# Designing a minibinder against an HMA domain-containing protein

The target is an HMA domain-containing protein from Kiritimatiellota, and the sequence shown may be only one domain of it.

Target sequence: MKKQLLYSIFLVAALLSAACHRNDIRTETFQIEQLRSDEGVQLIAKALKTLPGIQEIRPNLETHTLTVVFNGRMLYLKNIEYTIVHAGFSLPYWPAPDEAKASLPEELQ

Starting binder, 80 residues: SEKRELLYKIEYYTVEKIMKQGIYIQDFILEEDEIKEILKKFGLDADKVLKELKKYMKKLGKDDKITQEDFDNFMELLLQ

Predicted starting complex, target first:
């Protein structure tokens, strides 16, 4: 009886949290051919940590992609892209400036 | 396509211009003169395009605060 009440309370709390959550949470996946190593992941994550509203970063070194979960009330997609590019990581439609790319370890250029 | 490439050039130029001003959190408001400058840079009729953008903003029920996202969405419609 006490366990079932606790589970019911947690279930209701979870449902209320989902219902009351501001739902401009966006997920975007970026193709980043330079994302080849854990060092690359650390560098790009360091740059993204300067932004408000980043909730989660999921790198995939096999596909050279970065998935970013963020609060769309605080960030716009293109601000994330700007930050990636100015950290030296080119995007398919937005090449990194030469100066930013040169700041990366040579293997990541 | 040429239109898709033009769209990306405009969008990313706009972001770089705004981010260099240090405005990137919450309110990415583009000033009318900035929009005209961007449109002229890419060979568009700035006065005509801005007039259509204002119509688009009215249809959305928004005031004269044009965010970068609003501008990008409008340009995607214009350059399809």
């Amino acid at each position: 009886m006490k366990k079932q009440l606790l589970y019911s309370i947690f279930l209701v709390a979870a449902l209320l949290s989902a219902a009351c959550h501001r739902n401009d949470i966006r997920t975007e996946t970026f193709q980043i051919e330079q994302l080849r190593s854990d060092e690359g992941v650390q560098l790009i994550a360091k740059a993204l940590k300067t932004l408000p509203g980043i909730q989660e970063i999921r790198p995939n070194l096999e596909t050279h992609t970065l998935t970013v979960v963020f609060n769309g009330r605080m960030l716009y997609l293109k601000n994330i892209e700007y930050t990636i590019v100015h950290a030296g990581f080119s995007l398919p439609y937005w090449p990194a400036p030469d100066e930013a790319k040169a700041s990366l370890p040579e293997e990541l250029q | 396509s040429e239109k898709r490439e033009l769209l990306y050039k405009i969008e990313y130029y706009t972001v770089e211009k705004i981010m260099k001003q240090g405005i990137y959190i919450q309110d990415f408001i583009l000033e009318e003169d900035e929009i005209k400058e961007i449109l002229k840079k890419f060979g568009l009729d700035a006065d005509k395009v801005l007039k259509e953008l204002k119509k688009y903003m009215k249809k959305l029920g928004k005031d004269d605060k044009i965010t970068q996202e609003d501008f990008d969405n409008f340009m995607e419609l214009l350059l399809q």

The target's site includes a helix bearing K78, N79, Y82 and H86, loops bearing L51, P52, L75, Y76, Y93 and W94, and the strand residue R26. The binder meets it with helix 1, the loop that follows, and helix 4.

All structures and effects on binding described here are computed, and none has been tested experimentally. Each mutant is made from, and compared with, the best design so far, called the parent sequence. Edits always refer to binder residues.

## Helix 1 and the following loop

Were the binder to carry E16D+I25G, how would it fare against the starting design? Likely better, and this mutant becomes the parent sequence. In helix 1, E16 rests against the target's Y82 and W94. The shorter D16 gives up W94 but adds a hydrogen bond to Y82. In the loop, I25 grazes target M74, while G25 brushes R73, M74 and L75. The new bond may help, as may glycine's flexibility, but neither edit is tested alone.

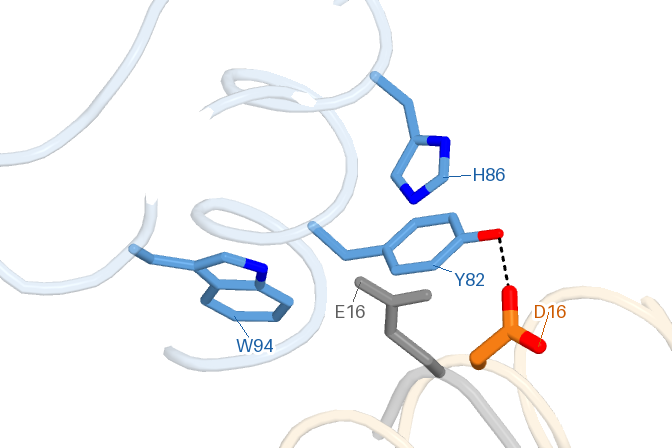
E16D near the target's Y82, H86 and W94, with the old side chain gray, the new one orange and target residues blue. The close-ups each come from a single predicted structure, whose polar contacts are dashed; the text goes by what most predictions agree on, which may be fewer bonds.

What does Y12N do to predicted affinity? It leaves it about unchanged, and the parent sequence stays. Y12, in helix 1, hydrogen-bonds to the target's H86 and leans on W94, whereas N12 holds no lasting contact. The binder also shifts position, which might offset the loss.

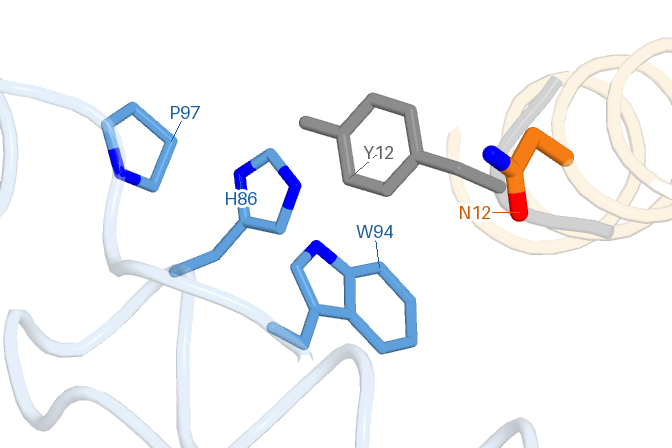
Y12N beside the target's H86, W94 and P97.

## Opposite the target's Y76 and Y82

Would Q68N make the binder better? Probably not; it looks worse and is dropped. Q68, in helix 4, lies against the target's Y76. Asparagine has the same amide on a shorter chain and may reach the ring less well, but the mutant has no reliable modeled placement to confirm this.

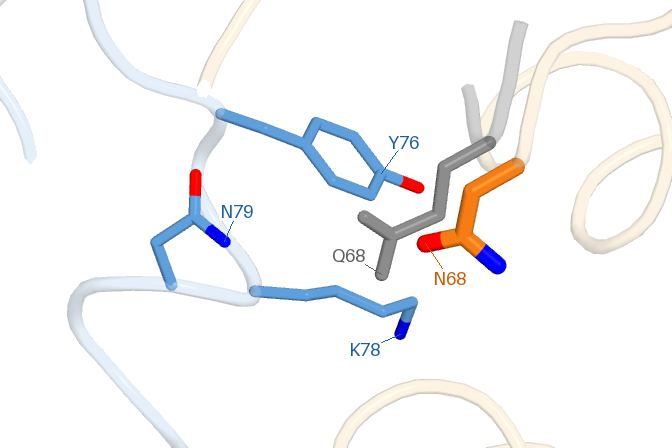
Q68N beside the target's Y76, K78 and N79.

How would a binder carrying Q68R fare? Likely far worse, so Q68 stays. A longer, positively charged side chain replaces the amide next to target Y76. The model cannot place this binder with confidence, leaving the cause open.

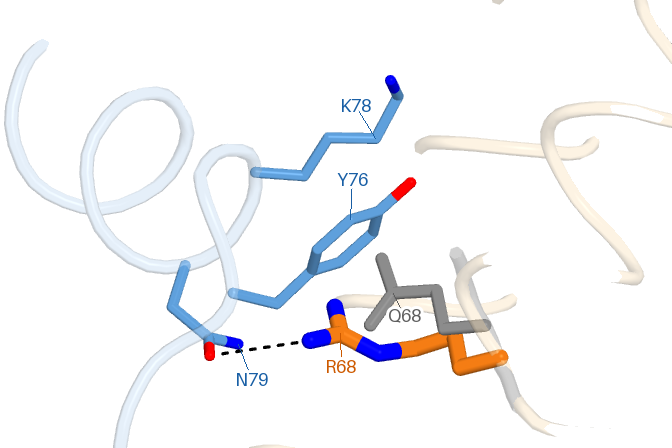
Q68R beside the target's Y76, K78 and N79.

What does D16K do to expected affinity? It lowers it, and the edit is discarded. Lysine reverses the charge and cannot accept a hydrogen bond from the target's Y82 as aspartate can. That is a plausible cause, though the mutant's position is uncertain.

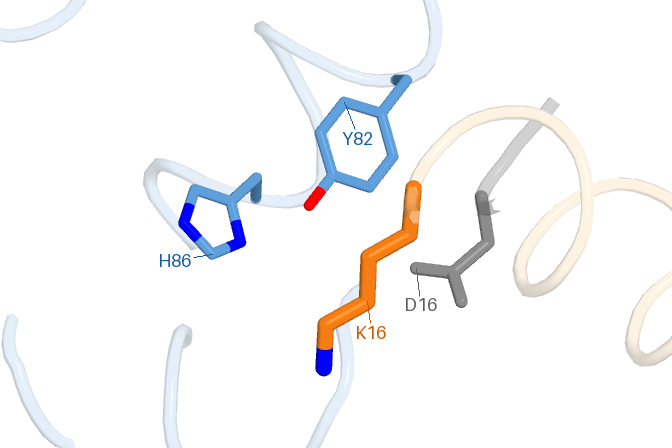
D16K near the target's Y82 and H86.

Would D16F improve the binder? Probably not; it looks far worse, and D16 remains. Phenylalanine could in principle stack with the target's Y82, but no dependable arrangement emerges. The ring lacks aspartate's hydrogen-bonding group and may be too bulky.

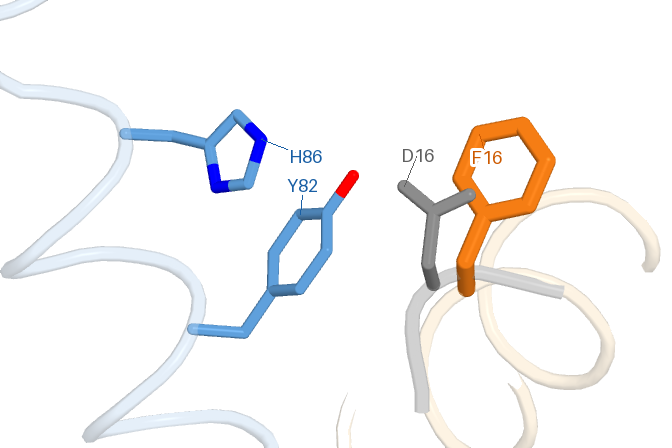
D16F near the target's Y82 and H86.

Were the binder to carry E69W, how would it compare? Likely far better, making this the new parent sequence. E69, in helix 4, forms a salt bridge with the target's R26 and touches Y76. Tryptophan loses the bridge but keeps Y76, perhaps offering it a broader surface. Elsewhere, binder E11 settles against target K78, Y12 against H86 and Y24 against N79, so the benefit may extend across the interface.

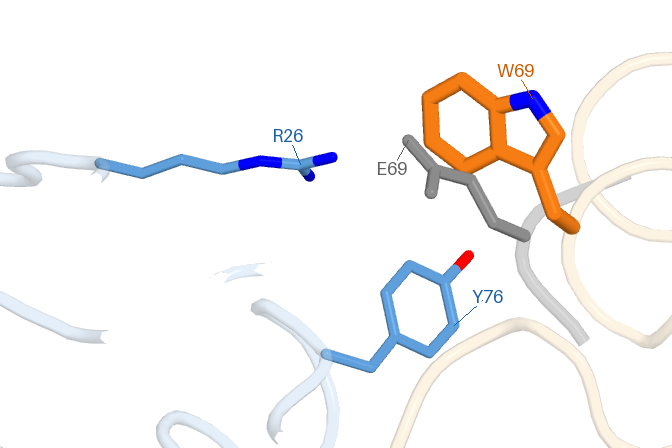
E69W beside the target's R26 and Y76.

What does D16V do to modeled affinity? It lowers it sharply, and the mutant, which cannot be placed reliably, is set aside. Valine is small, so bulk alone cannot explain the losses at this position. Like lysine and phenylalanine, it lacks a side-chain acceptor for the target's Y82 hydroxyl, which suggests that D16's hydrogen bond matters.

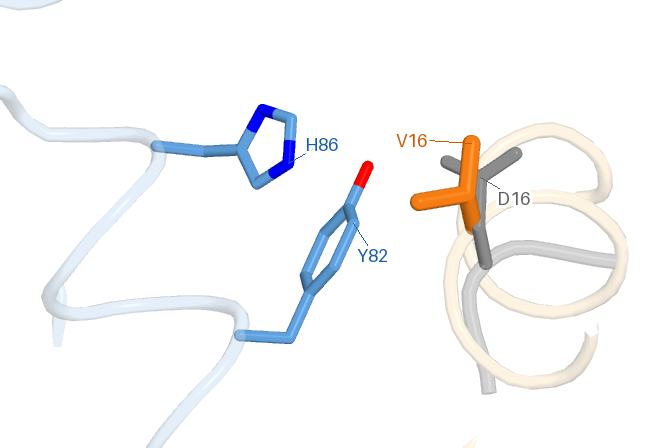
D16V near the target's Y82 and H86.

## Around the target's L51, N79 and W94

Would Y8F+M19F+Y24F+E76Q make the binder better? Probably not; it looks far worse and is not kept. In the parent sequence, Y8 in helix 1 meets the target's Y93 and W94, and M19 meets N79 and Y82. The loop's Y24 nestles among target L51, P52, L75 and N79, while E76 in helix 4 only skims target K78. The edits remove two hydroxyls, stiffen a flexible side chain and neutralize a charge. With no trustworthy model of the complex, the loss cannot be assigned to any one of them.

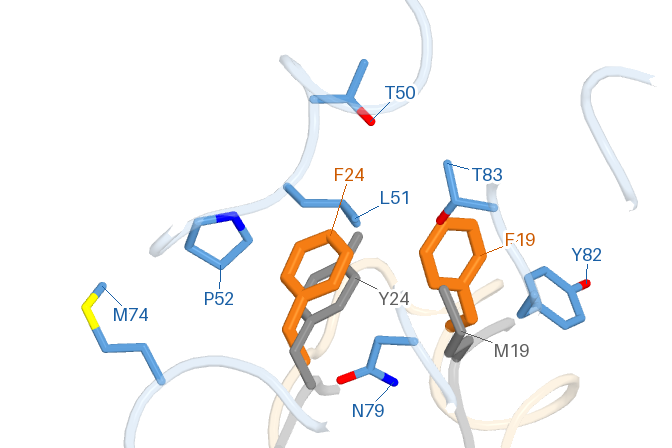
Y24F and M19F near the target's L51, P52, N79 and Y82.

How would the binder fare with Y24F alone? Likely worse, so tyrosine stays. F24 touches the same target residues, L51, P52, L75 and N79, and the contacts therefore do not explain the decline. The hydroxyl may suit a partly polar environment or help shape the loop.

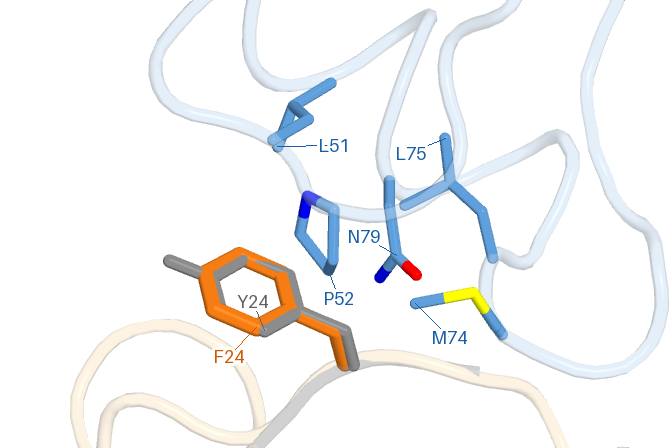
Y24F among the target's L51, P52, M74, L75 and N79.

What does Y8L+G25A do to predicted affinity? It lowers it greatly, and neither edit is kept. Leucine removes the ring that lies against the target's Y93 and W94. Alanine restricts the loop where G25's backbone hydrogen-bonds to target N79. Either could be costly, and the mutant's placement is too uncertain to tell.

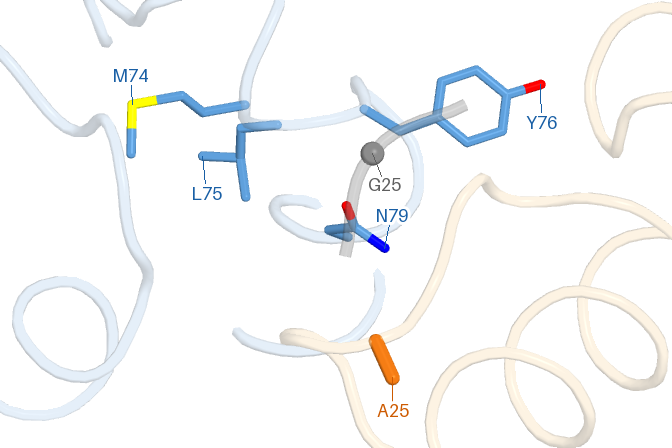
G25A near the target's M74, L75, Y76 and N79, with the mutant laid onto the parent sequence's pose.

Would Y8L+E11V+M19L+Y24W be an improvement? Probably not; it looks far worse, and the parent sequence stands. Y8 again loses its ring, and valine cannot make E11's salt bridge with the target's K78. A branched leucine replaces M19 beside target Y82, and a larger ring replaces Y24 beside L51 and P52. No convincing complex results, and the effects cannot be separated.

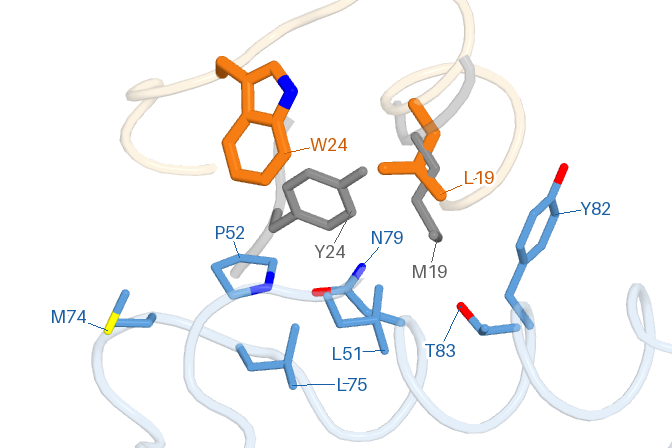
Y24W and M19L near the target's L51, P52, N79 and Y82, with the mutant laid onto the parent sequence's pose.

Were the binder to carry E11W, how would it do? Likely better, and it becomes the parent sequence. In helix 1, W11 gives up the salt bridge with the target's K78 but still lies along that lysine and now reaches W94. Binder D72 gains contact with target Y76, while Y12 loses its packing against H86. A broad ring spanning K78 and W94 seems to be worth more here than the charge pair.

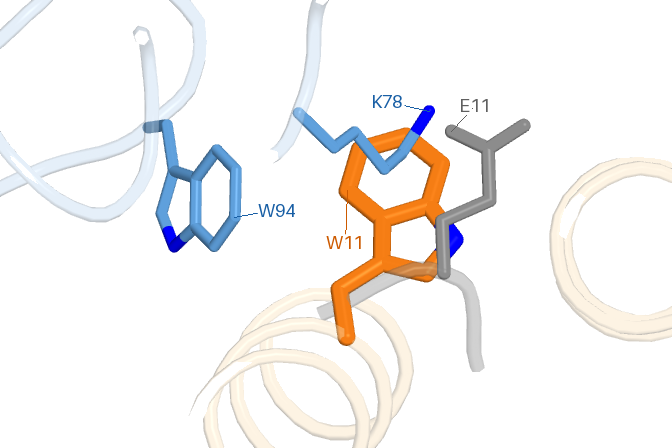
E11W beside the target's K78 and W94.

## Helix 4 and the helix 1 face

What does I18A+Q68R+W69E+L78Y do to expected affinity? It raises it, and all four edits carry forward. R68 keeps contact with the target's Y76 and adds a hydrogen bond to N79, while the restored E69 still touches Y76. Binder positions 18 and 78 make no lasting target contact before or after, so any effect is probably indirect.

The interface also rearranges. Binder R4 bonds to the backbone of target Y93, and V15 meets N79. The backbone bond to N79 passes from G25 to I23, and Y24 leaves N79. This mutant alone cannot show which edit is responsible.

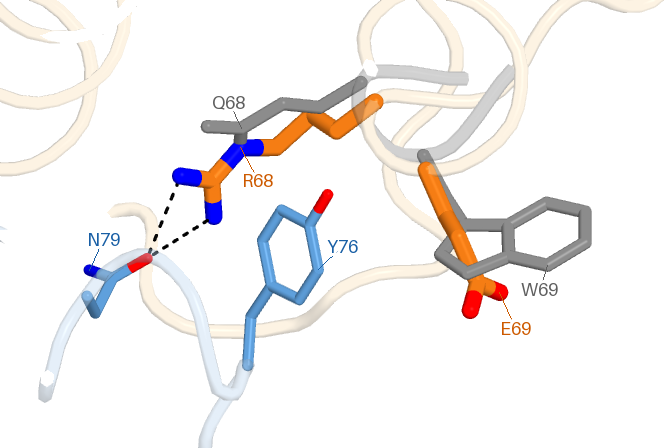
Q68R and W69E beside the target's Y76 and N79.

Would the reversal R68Q make the binder better? Probably not; it looks worse, so R68 stays. Glutamine still touches the target's Y76 but loses the bond to N79, which binder Y24 and G25 contact again. Y12 gains a bond to the backbone of target Y93 as R4 loses its own, and Y8 leaves target W94 and P95.

Arginine is thus favored here, although Q68R was predicted to be far worse earlier. The two backgrounds differ at binder positions 11, 18 and 78, which may determine whether arginine can reach N79 productively.

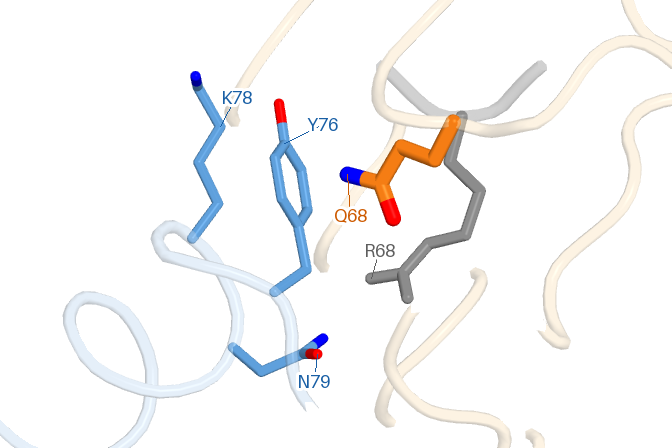
R68Q beside the target's Y76, K78 and N79.

How would a binder carrying Y12H+E69I fare? Likely worse, and the parent sequence is retained. Y12 now spreads across the target's Y82, V85, H86, W94 and P97, with a hydrogen bond to H86. The smaller histidine touches and bonds to W94 only. I69 keeps contact with target Y76, but binder I23 loses its bond to N79 and D72 leaves K78. Reduced coverage at position 12 could contribute, though Y12N was tolerated in an earlier background and E69I may share the blame.

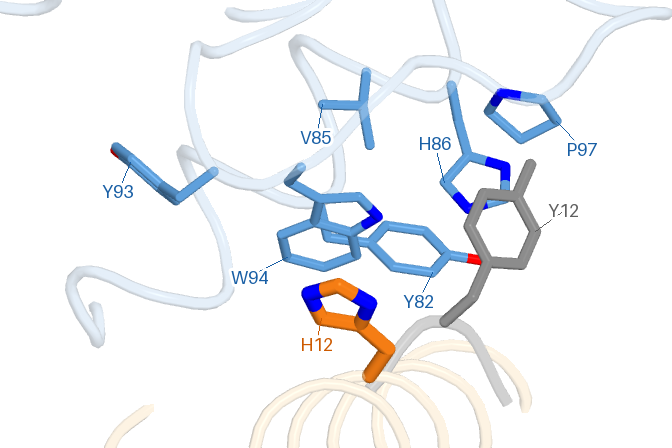
Y12H among the target's Y82, V85, H86, Y93, W94 and P97.

## What this target wants from a binder

The best design overall carries E11W+E16D+I18A+I25G+Q68R+L78Y. It is predicted to bind far better than the start, with a confidently modeled interface.

Final sequence: SEKRELLYKIWYYTVDKAMKQGIYGQDFILEEDEIKEILKKFGLDADKVLKELKKYMKKLGKDDKITREDFDNFMELYLQ

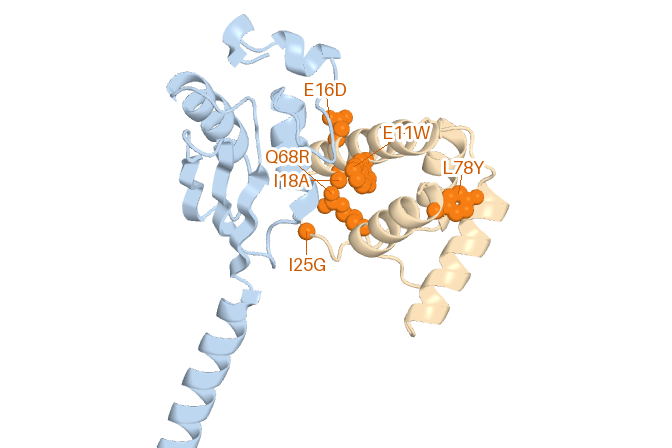
The final complex, with the target pale blue, the binder pale orange and side chains that differ from the start as orange spheres.

Along helix 1, the predictions favor aromatic side chains around the target's W94. The evidence is clearest for W11, since Y8 is only changed alongside other edits and Y12's value may depend on its background. Binder V15 and M19 supply nonpolar surface against target N79 and Y82. Position 16 favors aspartate, a short hydrogen-bond acceptor for Y82; lysine, phenylalanine and valine are best avoided.

In the loop, the predictions favor tyrosine over phenylalanine at position 24, against the target's L51, P52 and L75. Glycine at 25 is a reasonable choice, though never tested alone.

On helix 4, binder R68, E69 and D72 gather around the target's Y76. Position 69 accommodates glutamate or tryptophan, with tryptophan strongly favored in an earlier background. At 68, shortening glutamine to asparagine is disfavored, and arginine is favored only in the later background, where it bonds to N79.

Neither starting salt bridge to the target from E11 or E69 appears essential. The predictions instead favor close packing around the target's aromatic residues, supported by hydrogen bonds to Y82 and N79.